# A nanobody against a MADF domain-containing protein

The starting design is a nanobody that lies side-on against its target, a MADF domain-containing protein from Endopterygota, meeting it with CDR2 and the neighbouring framework. All structures and binding outcomes here come from a structure prediction model, and none has been measured in an experiment.

Target sequence: MEKINTELLISLVEARPALWDKTLDTYKDKNLKSSAWREICSLLKENFEDMEQKERQAFGKLILKKWTYIRDSWMKALKKHKDQKTSGTSTKPSRLYIYNEQMSFLKKITDSTVCHENTNNEK

Starting nanobody: QVQLQESGGGLVQAGGSLRLSCAASGNIISNDINGWYRQAPGKEREFVAAINGGGNTFYADSVKGRFTISRDNAKNTVYLQMNSLKPEDTAVYYCASLQRPYWGQGTQVTVSS

In silico complex, binder last:
């Protein structure tokens, strides 16, 4: 696994709403998404733009795979935590994902629309 | 031990400019990824800009085109040039060393209408 700082990657994705905010027109623009990932890769790999195309594509795939893993892990831990709270299990509830606070920006757009968030009125 | 000290904040009118500085002490990693985050009242801290050891930069969409991050490795200092400031840019700005995270204490930027 590449030595990519996980908290930093999360921050970079958050800073590009086109990559995650389904309510934006830019979310539907594949060229903008591709450009956003290229910018992230350029920051994370010093000579990214000087690499051969195959190497750039491999690094981009690695970054996307790492992000997908982070997001999936967060969603899985969040669902497991909620299920244990609602089931009344009183022993050792499952822990939230290690980067749960950093992933909190995704709560605005997940299907976990809990009663304390008013998601349908914010457009 | 690394300590980061921000300076250059203050009150400015909309459309104005400020330059923030972040001086590091101790053993800062000069090839580290350095950055700026900000936190407005009642909001979560958000990413603003970063620069890596090779000088590549990244900006949040909300500041792109208006803010410029730079680093002077000889002075162990990171800068954030903020132009065309808007009231929405009002926040406490924190500098950071991001591979081994160290945070400054923050400097207040207030943009009046």
């Amino acid at each position: 696994m590449e030595k990519i700082n996980t908290e930093l990657l999360i921050s970079l994705v958050e800073a590009r709403p086109a990559l995650w905010d389904k309510t934006l027109d830019t979310y539907k623009d594949k060229n903008l998404k591709s450009s956003a990932w290229r910018e992230i890769c350029s920051l994370l790999k010093e000579n990214f733009e000087d690499m051969e195309q195959k190497e750039r594509q491999a690094f981009g795939k690695l970054i996307l795979k790492k992000w997908t893993y982070i997001r999936d892990s967060w969603m899985k831990a969040l669902k497991k935590h909620k299920d244990q709270k609602t089931s009344g299990t009183s022993t050792k509830p499952s822990r939230l994902y290690i980067y749960n606070e950093q992933m909190s920006f995704l709560k605005k757009i997940t299907d976990s629309t809990v009663c304390h968030e008013n998601t349908n009125n914010e457009k | 031990q690394v300590q980061l000290q921000e300076s250059g904040g203050g009150l400015v009118q909309a459309g104005g400019s400020l330059r923030l500085s972040c001086a590091a002490s101790g053993n800062i990693i000069s090839n580290d990824i350095n950055g700026w985050y900000r936190q407005a009242p009642g909001k979560e801290r958000e990413f603003v800009a970063a620069i890596n050891g090779g000088g590549n930069t990244f900006y949040a969409d909300s500041v792109k085109g208006r803010f410029t991050i730079s680093r002077d490795n000889a002075k162990n200092t990171v800068y954030l040039q903020m132009n065309s400031l808007k009231p929405e840019d009002t926040a406490v700005y924190y500098c950071a060393s991001l591979q081994r995270p160290y945070w400054g204490q923050g400097t207040q930027v207030t943009v009046s209408s």

Residues are numbered sequentially along each chain, not by an antibody scheme. Binder F58 sits among target L12, A15, R16, E39, I40 and L43. Beside it, binder F47 covers target S11, L12 and A15, and binder A50 rests on target L43.

Polar contacts surround this largely hydrophobic patch. Binder N52 hydrogen-bonds to the backbone of target S42 and L43, and binder Y37 to target S11. Target R16 forms a salt bridge with binder D61 and a hydrogen bond with the backbone of binder Y59. The backbones of D61 and target A15 also pair. Binder K64 makes a salt bridge with target E39, although it lies near the like charge of R16.

Each candidate is built from the best design so far, called the reference, and compared with it. Mutations always refer to the binder.

## CDR2 and the helix end at target S42 and L43

The first candidate, I51Y/N52H/G54D, underperforms the starting design in silico. It replaces the asparagine that bonds to the target backbone, enlarges a residue that grazes target L43, and puts an acid near target E46. Lost hydrogen bonds or charge repulsion could be responsible, but the candidate has no reliable pose in which to check.

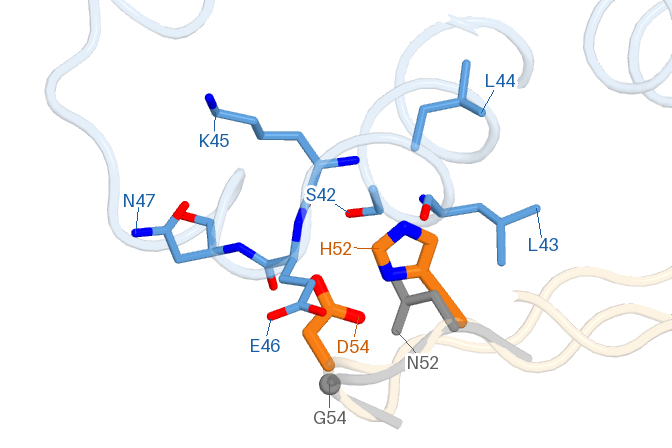
N52H and G54D laid onto the reference pose near target S42, L43 and E46, with old side chains gray, new ones orange and target residues blue. Only one of the repeated predictions is pictured each time, with dashes for its possible hydrogen bonds; the text follows the consensus of the predictions, so the two can differ.

With G53S/Y59F, predicted binding is far weaker. In the reference, binder G53 only brushes target E46, and binder Y59 bonds to target R16 through its backbone, which phenylalanine also has. The candidate cannot be placed with confidence, and these contacts do not explain so large a loss.

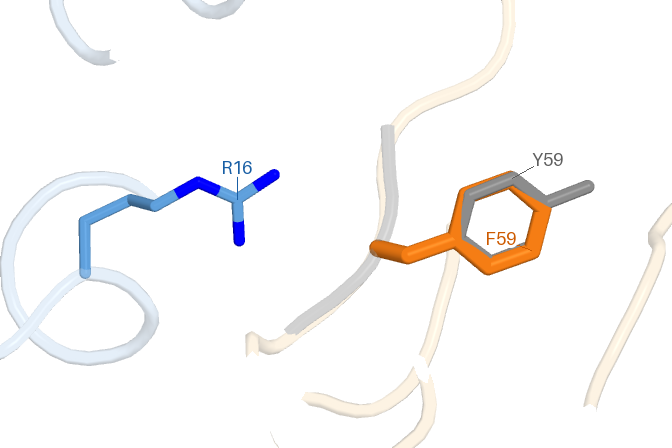
Y59F overlaid on the reference pose beside target R16.

I33Y/G53A/N56F underperforms by a wide margin in silico. All three original residues make only glancing contact: I33 with target L8, L43 and L44, G53 with target E46, and N56 with target S42 and L43. A light contact need not mean spare room, and the aromatic rings may crowd this edge, though the new pose is uncertain.

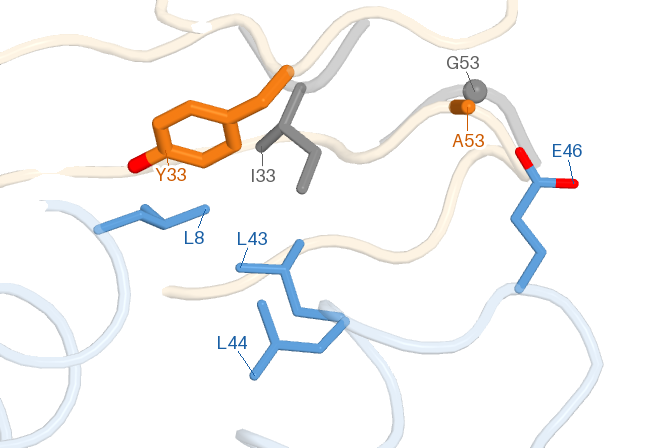
I33Y and G53A on the reference pose, with target L8, L43, L44 and E46.

Predicted binding for N52T/L98Y is much weaker, and no dependable pose emerges. Threonine is polar but shorter than asparagine, so it may not reach the backbone of target S42 and L43. Binder L98, in CDR3, only skims target N5 and L8, and the effect of its replacement cannot be separated out.

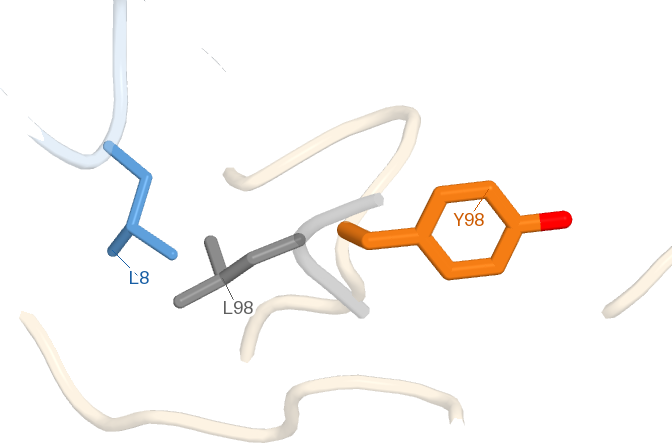
L98Y superimposed on the reference pose next to target L8.

N31R/G53P strongly underperforms in silico. Both original residues lie at the fringe of target E46. An arginine could in principle pair with that acid, and proline restricts a loop's shape, but there is no trustworthy pose to show either effect. The cause remains open.

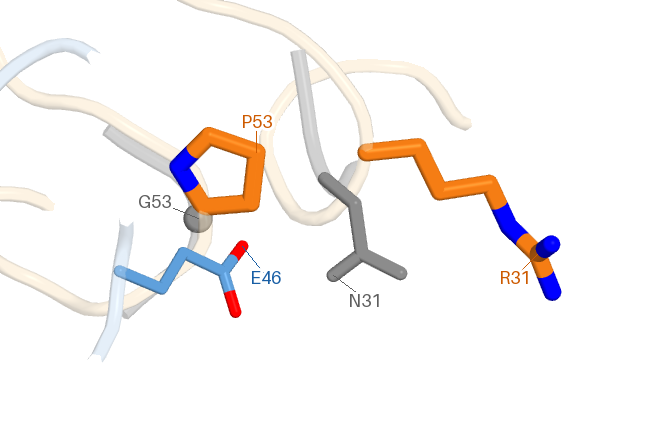
N31R and G53P laid onto the reference pose near target E46.

## The hydrophobic patch around target L12 and L43

A50D/G54D/N56D gives far weaker predicted binding. One aspartate replaces the methyl group resting on target L43, and the others add negative charge near target S42 and E46. The pose is unresolved, but burying a charge against leucine and bringing acids together are both plausible costs.

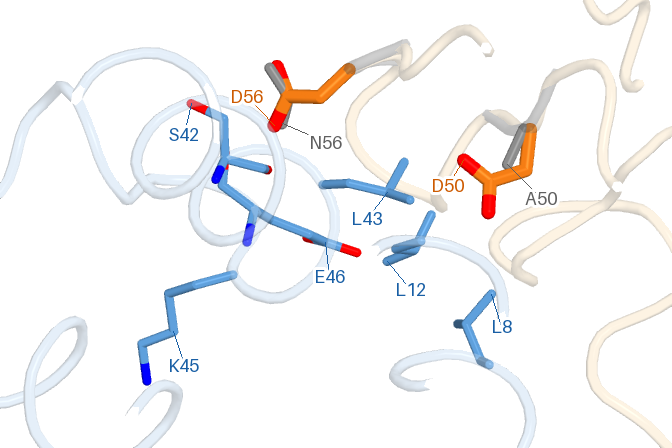
N56D and A50D on the reference pose, with target L12, S42, L43 and E46.

The candidate A50V/G53Y/F58K underperforms in silico and has no clear pose. Binder F58 had covered target L12, I40 and L43. Lysine might reach target E39, but its charged tip is probably a poor match for those nonpolar neighbours. Added bulk at binder positions 50 and 53 may contribute.

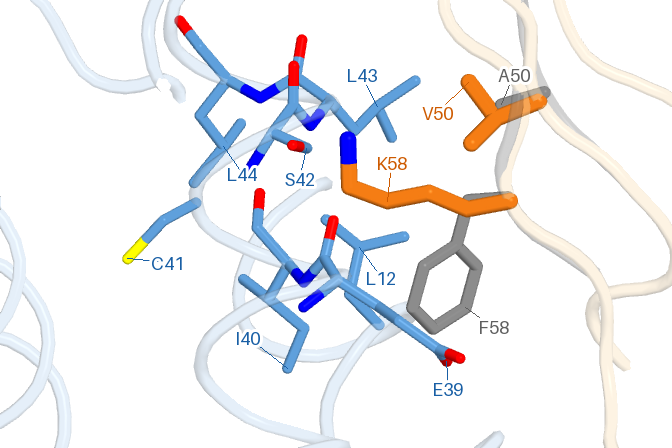
F58K and A50V overlaid on the reference pose among target L12, E39, I40 and L43.

For A50R/N52R/G54A, predicted binding is weaker. Long, charged arginines replace both the alanine on target L43 and the asparagine bonded to the adjacent backbone. These sites seem suited to compact side chains, although the model offers no firm placement to confirm it.

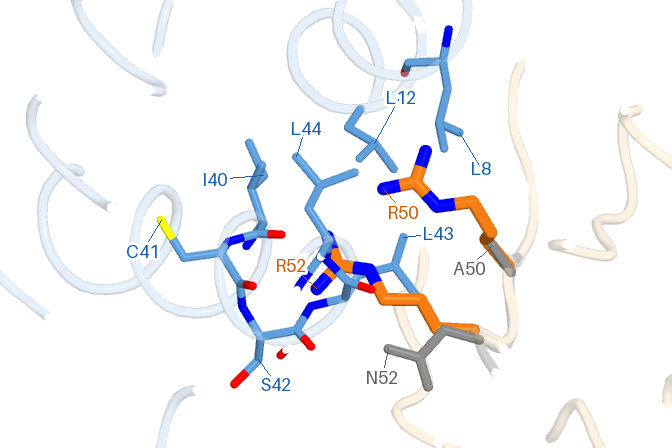
N52R and A50R on the reference pose, with target L8, L12, S42 and L43.

N52R/F58R/Y59F underperforms heavily in silico, again without a settled pose. It removes the amide that holds the backbone of target S42 and L43, along with the ring covering the hydrophobic patch. Arginine at binder position 58 could also be repelled by target R16.

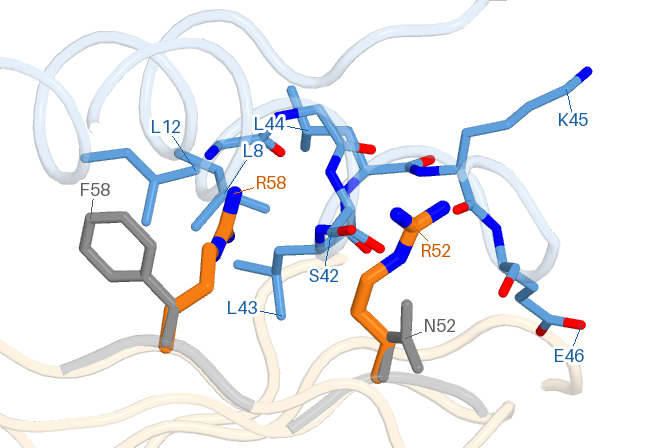
F58R and N52R laid onto the reference pose near target L12, I40, S42 and L43.

I28T/F58L/P101S outperforms the starting design by a wide margin in silico. Binder L58 keeps the contacts with target L12, E39, I40 and L43 while giving up those with A15 and R16. In CDR3, where P101 had no lasting contact, S101 hydrogen-bonds to target N5. Binder Q99 gains a bond to the N5 backbone, and binder I33 settles against target L44. Binder position 28 makes no steady contact before or after.

Leucine may fit the patch more comfortably, and serine may help CDR3 engage, but neither is tested alone. All three mutations carry forward in the new reference.

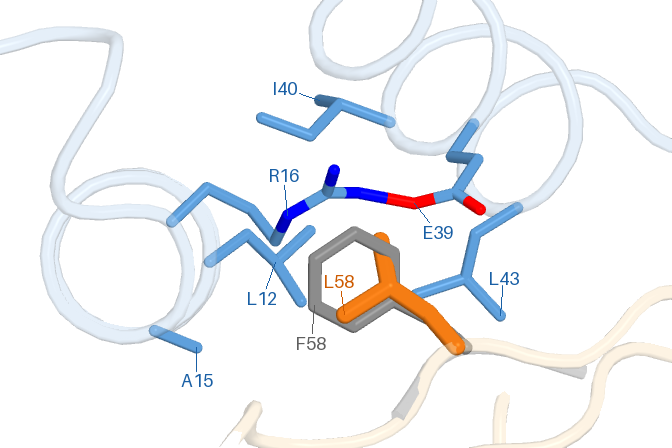
F58L among target L12, A15, R16, E39, I40 and L43.

## The CDR2 rim and its hydrophobic neighbours

With N52H/G53R/N56W, predicted binding is far weaker than for the new reference. There, binder N52 bonds to the backbone of target S42 and L43, and binder N56 to that of S42 and E46. The candidate adopts a different pose: H52 touches target S11 and hydrogen-bonds to target E14, R53 forms a salt bridge with E14, and W56 lies against target Q102. These new contacts apparently do not make up for the arrangement lost.

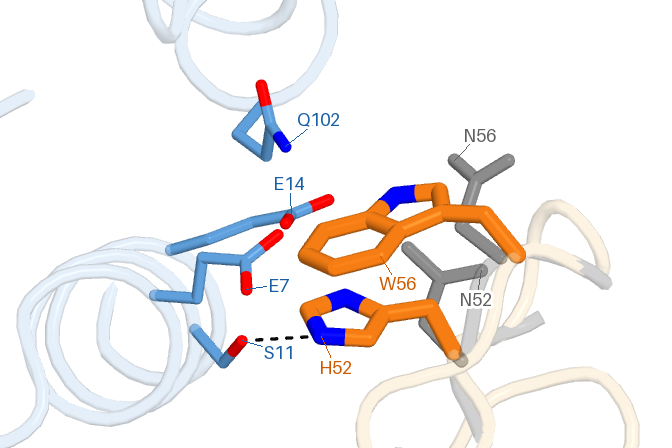
N52H and N56W near target E7, S11, E14 and Q102, with the reference binder laid onto the new pose.

N52T/L58F greatly underperforms in silico. It restores phenylalanine over target L12, I40 and L43 and shortens the side chain that bonds to the target backbone. Its pose is unreliable, but the result fits a preference for asparagine at binder position 52, leucine at 58, or both.

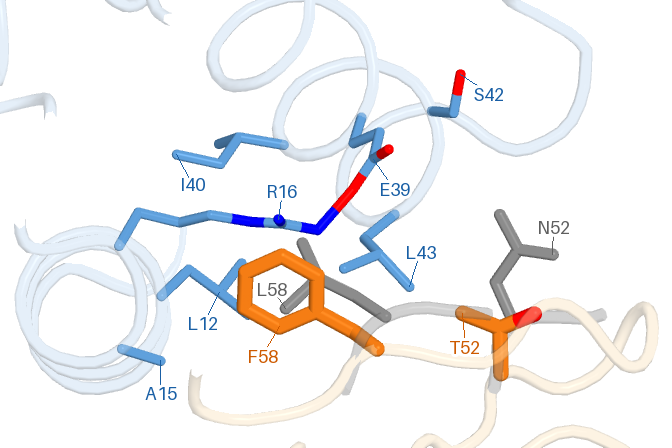
L58F and N52T with target L12, R16, I40, S42 and L43.

Predicted binding is much weaker with N52M/L98Y, which cannot be positioned with any certainty. Methionine has no amide to reproduce the hydrogen bonds of binder N52. In the reference, binder L98 leans on target L8 and bonds to target N5 through its backbone. Tyrosine could keep that bond, making position 52 the likelier cause, though this is unproven.

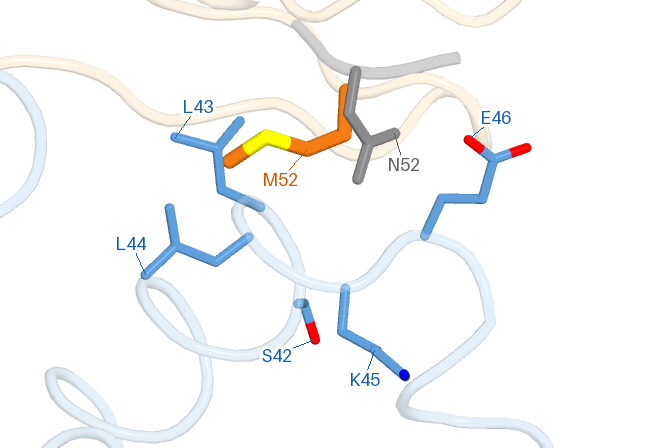
N52M overlaid on the reference pose beside target S42 through E46.

I33L/L58R/Y59I underperforms sharply in silico. Arginine brings a charge to the spot where leucine met target L12, I40 and L43, a likely penalty. The candidate also reshapes binder I33, which lies on target L43 and L44, and binder Y59, now only grazing target R16. With no credible pose, the loss cannot be apportioned.

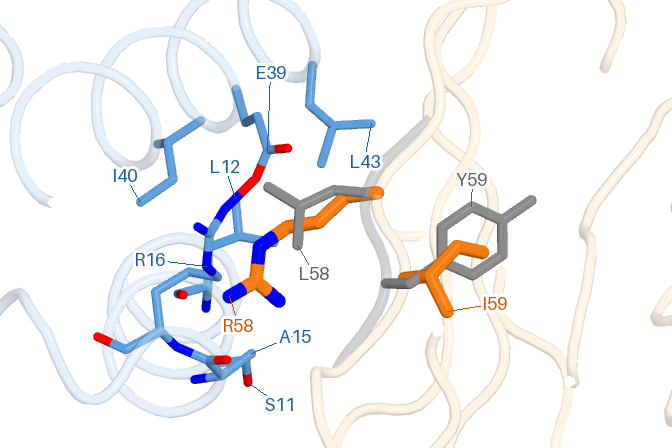
L58R and Y59I on the reference pose, with target L12, R16, E39 and L43.

For I51T/L58I/L98F, predicted binding is weaker. The mutated sites change little: T51 still skims target L43, I58 keeps leucine's partners and adds target R16, and F98 retains the contacts with target N5 and L8. Elsewhere, binder I33 gains contact with target L8, but binder N56 and Q99 lose their bonds to the backbones of target S42 and N5, respectively. A small shift may have traded useful hydrogen bonds for less valuable packing.

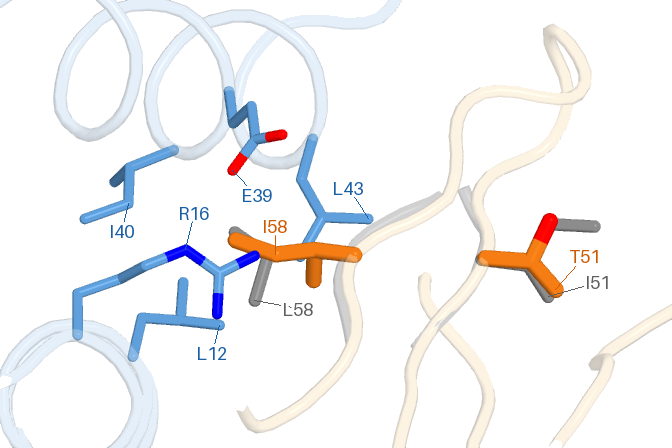
L58I and I51T with target L12, R16, E39, I40 and L43.

A50L/L58V underperforms by a large margin in silico and yields no convincing pose. Both original residues touch target L43, and both replacements are hydrophobic, which points to shape. Leucine may overfill the space at binder position 50, while valine may be too short to span the patch from position 58.

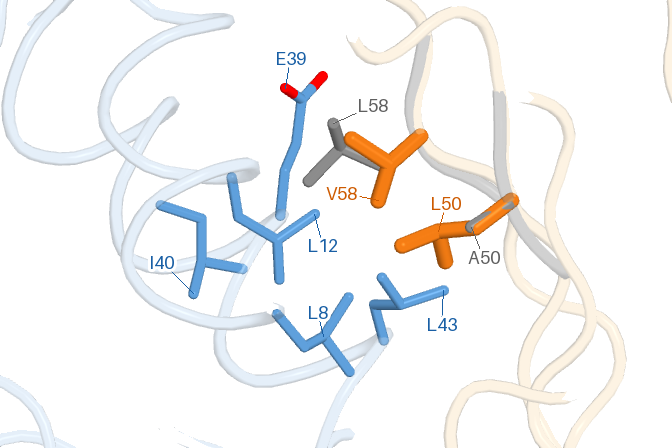
L58V and A50L laid onto the reference pose among target L8, L12, I40 and L43.

## The loops facing target L8, L43 and E46

G53P/L98F leaves predicted binding about unchanged, and the reference stays. Binder P53 brushes target E46 as glycine did, and binder F98 keeps the backbone bond to target N5 and the contact with L8. In this setting glycine at 53 is not essential, and a larger residue at 98 brings no evident benefit. The result also suggests that L98F was not the main problem in I51T/L58I/L98F.

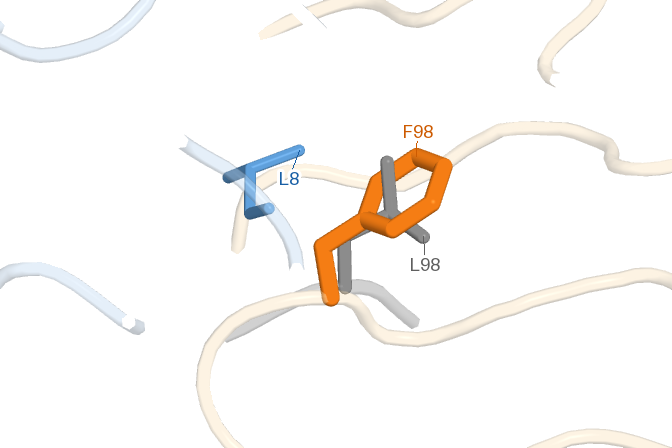
L98F beside target L8.

I33Y/I51F/G53Q shows far weaker predicted binding. Every mutation adds bulk: at binder I33, which rests on target L43 and L44, and at two positions that lightly touch target L43 and E46. Crowding by the aromatic rings is a reasonable guess, consistent with the earlier I33Y candidate, but the pose is too uncertain to tell.

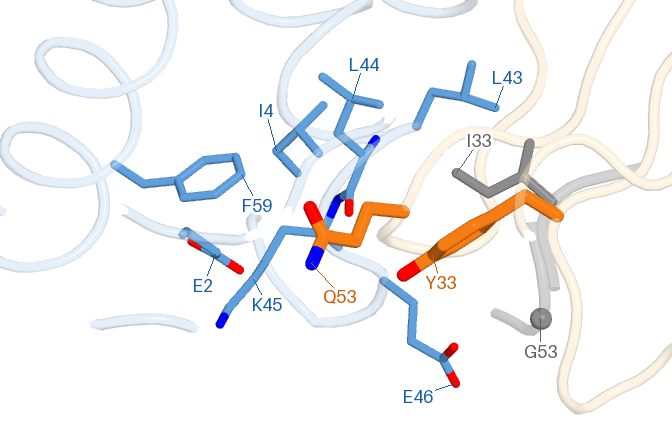
I33Y and G53Q on the reference pose, with target I4, L43, L44 and E46.

A50G/L98T outperforms the reference in silico, and both mutations are kept. Each reduces direct contact: G50 scarcely reaches target L43, and T98 no longer holds target N5 or L8. Binder E44 also loses a hydrogen bond to target S104, while binder D61 regains the backbone bond to target A15 seen in the starting design. Smaller side chains may let the nanobody seat itself better, but the contacts alone do not explain the gain or show which mutation supplies it.

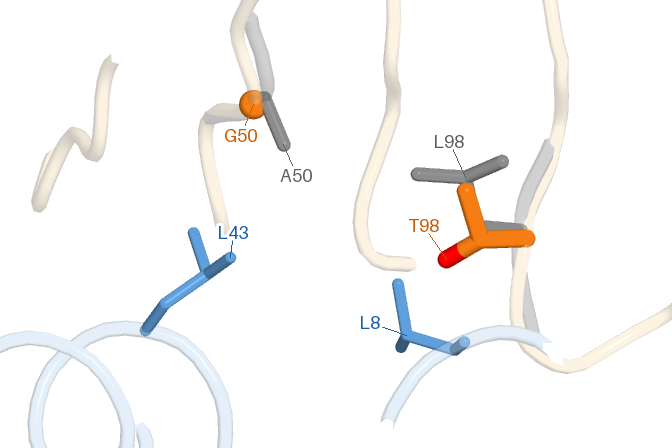
L98T and A50G with target L8 and L43.

## The whole interface

The best design overall carries I28T/A50G/F58L/L98T/P101S. Its predicted binding is far stronger than that of the starting design, and its interface is modelled with confidence.

Final nanobody: QVQLQESGGGLVQAGGSLRLSCAASGNTISNDINGWYRQAPGKEREFVAGINGGGNTLYADSVKGRFTISRDNAKNTVYLQMNSLKPEDTAVYYCASTQRSYWGQGTQVTVSS

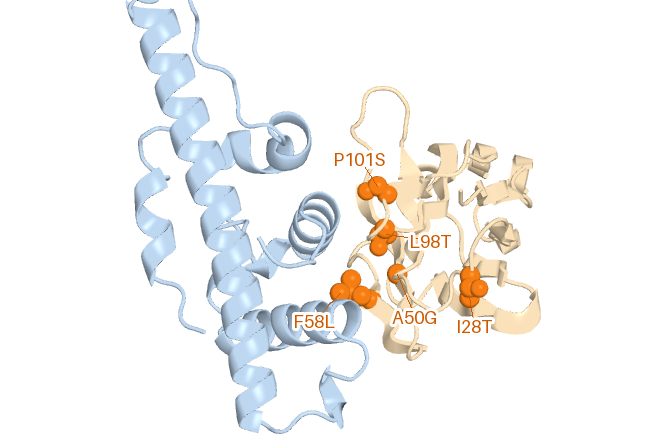
The final complex, with the target pale blue, the binder pale orange and side chains that differ from the start as orange spheres.

The predictions favor a hydrophobic centre of moderate bulk. Binder L58 covers target L12, I40 and L43, binder F47 covers target S11, L12 and A15, and binder I33 meets target L8, L43 and L44. Binder position 50 does best when very small, as glycine or alanine.

Around that centre they favor polar side chains that bond to the target backbone: binder N52 to S42 and L43, binder N56 to S42 and E46, and binder Q99 to N5. The backbone of binder G54 also bonds to target E46. Framework D61 and K64 supply salt bridges to target R16 and E39, though they, like F47 and Q99, are never varied. Binder position 98 need not touch the target, and S101, despite arriving with the large gain, is not among the final interface's main contacts.

The predictions disfavor candidates that put charge at binder position 50 or 58, enlarge position 50, place aromatic rings at 33, 51 or 56, or replace N52 or N56. Because every candidate combines mutations, these are patterns and not isolated effects. Together they point to a compact nonpolar fit around target L12 and L43, with the surrounding hydrogen bonds to the target backbone kept intact.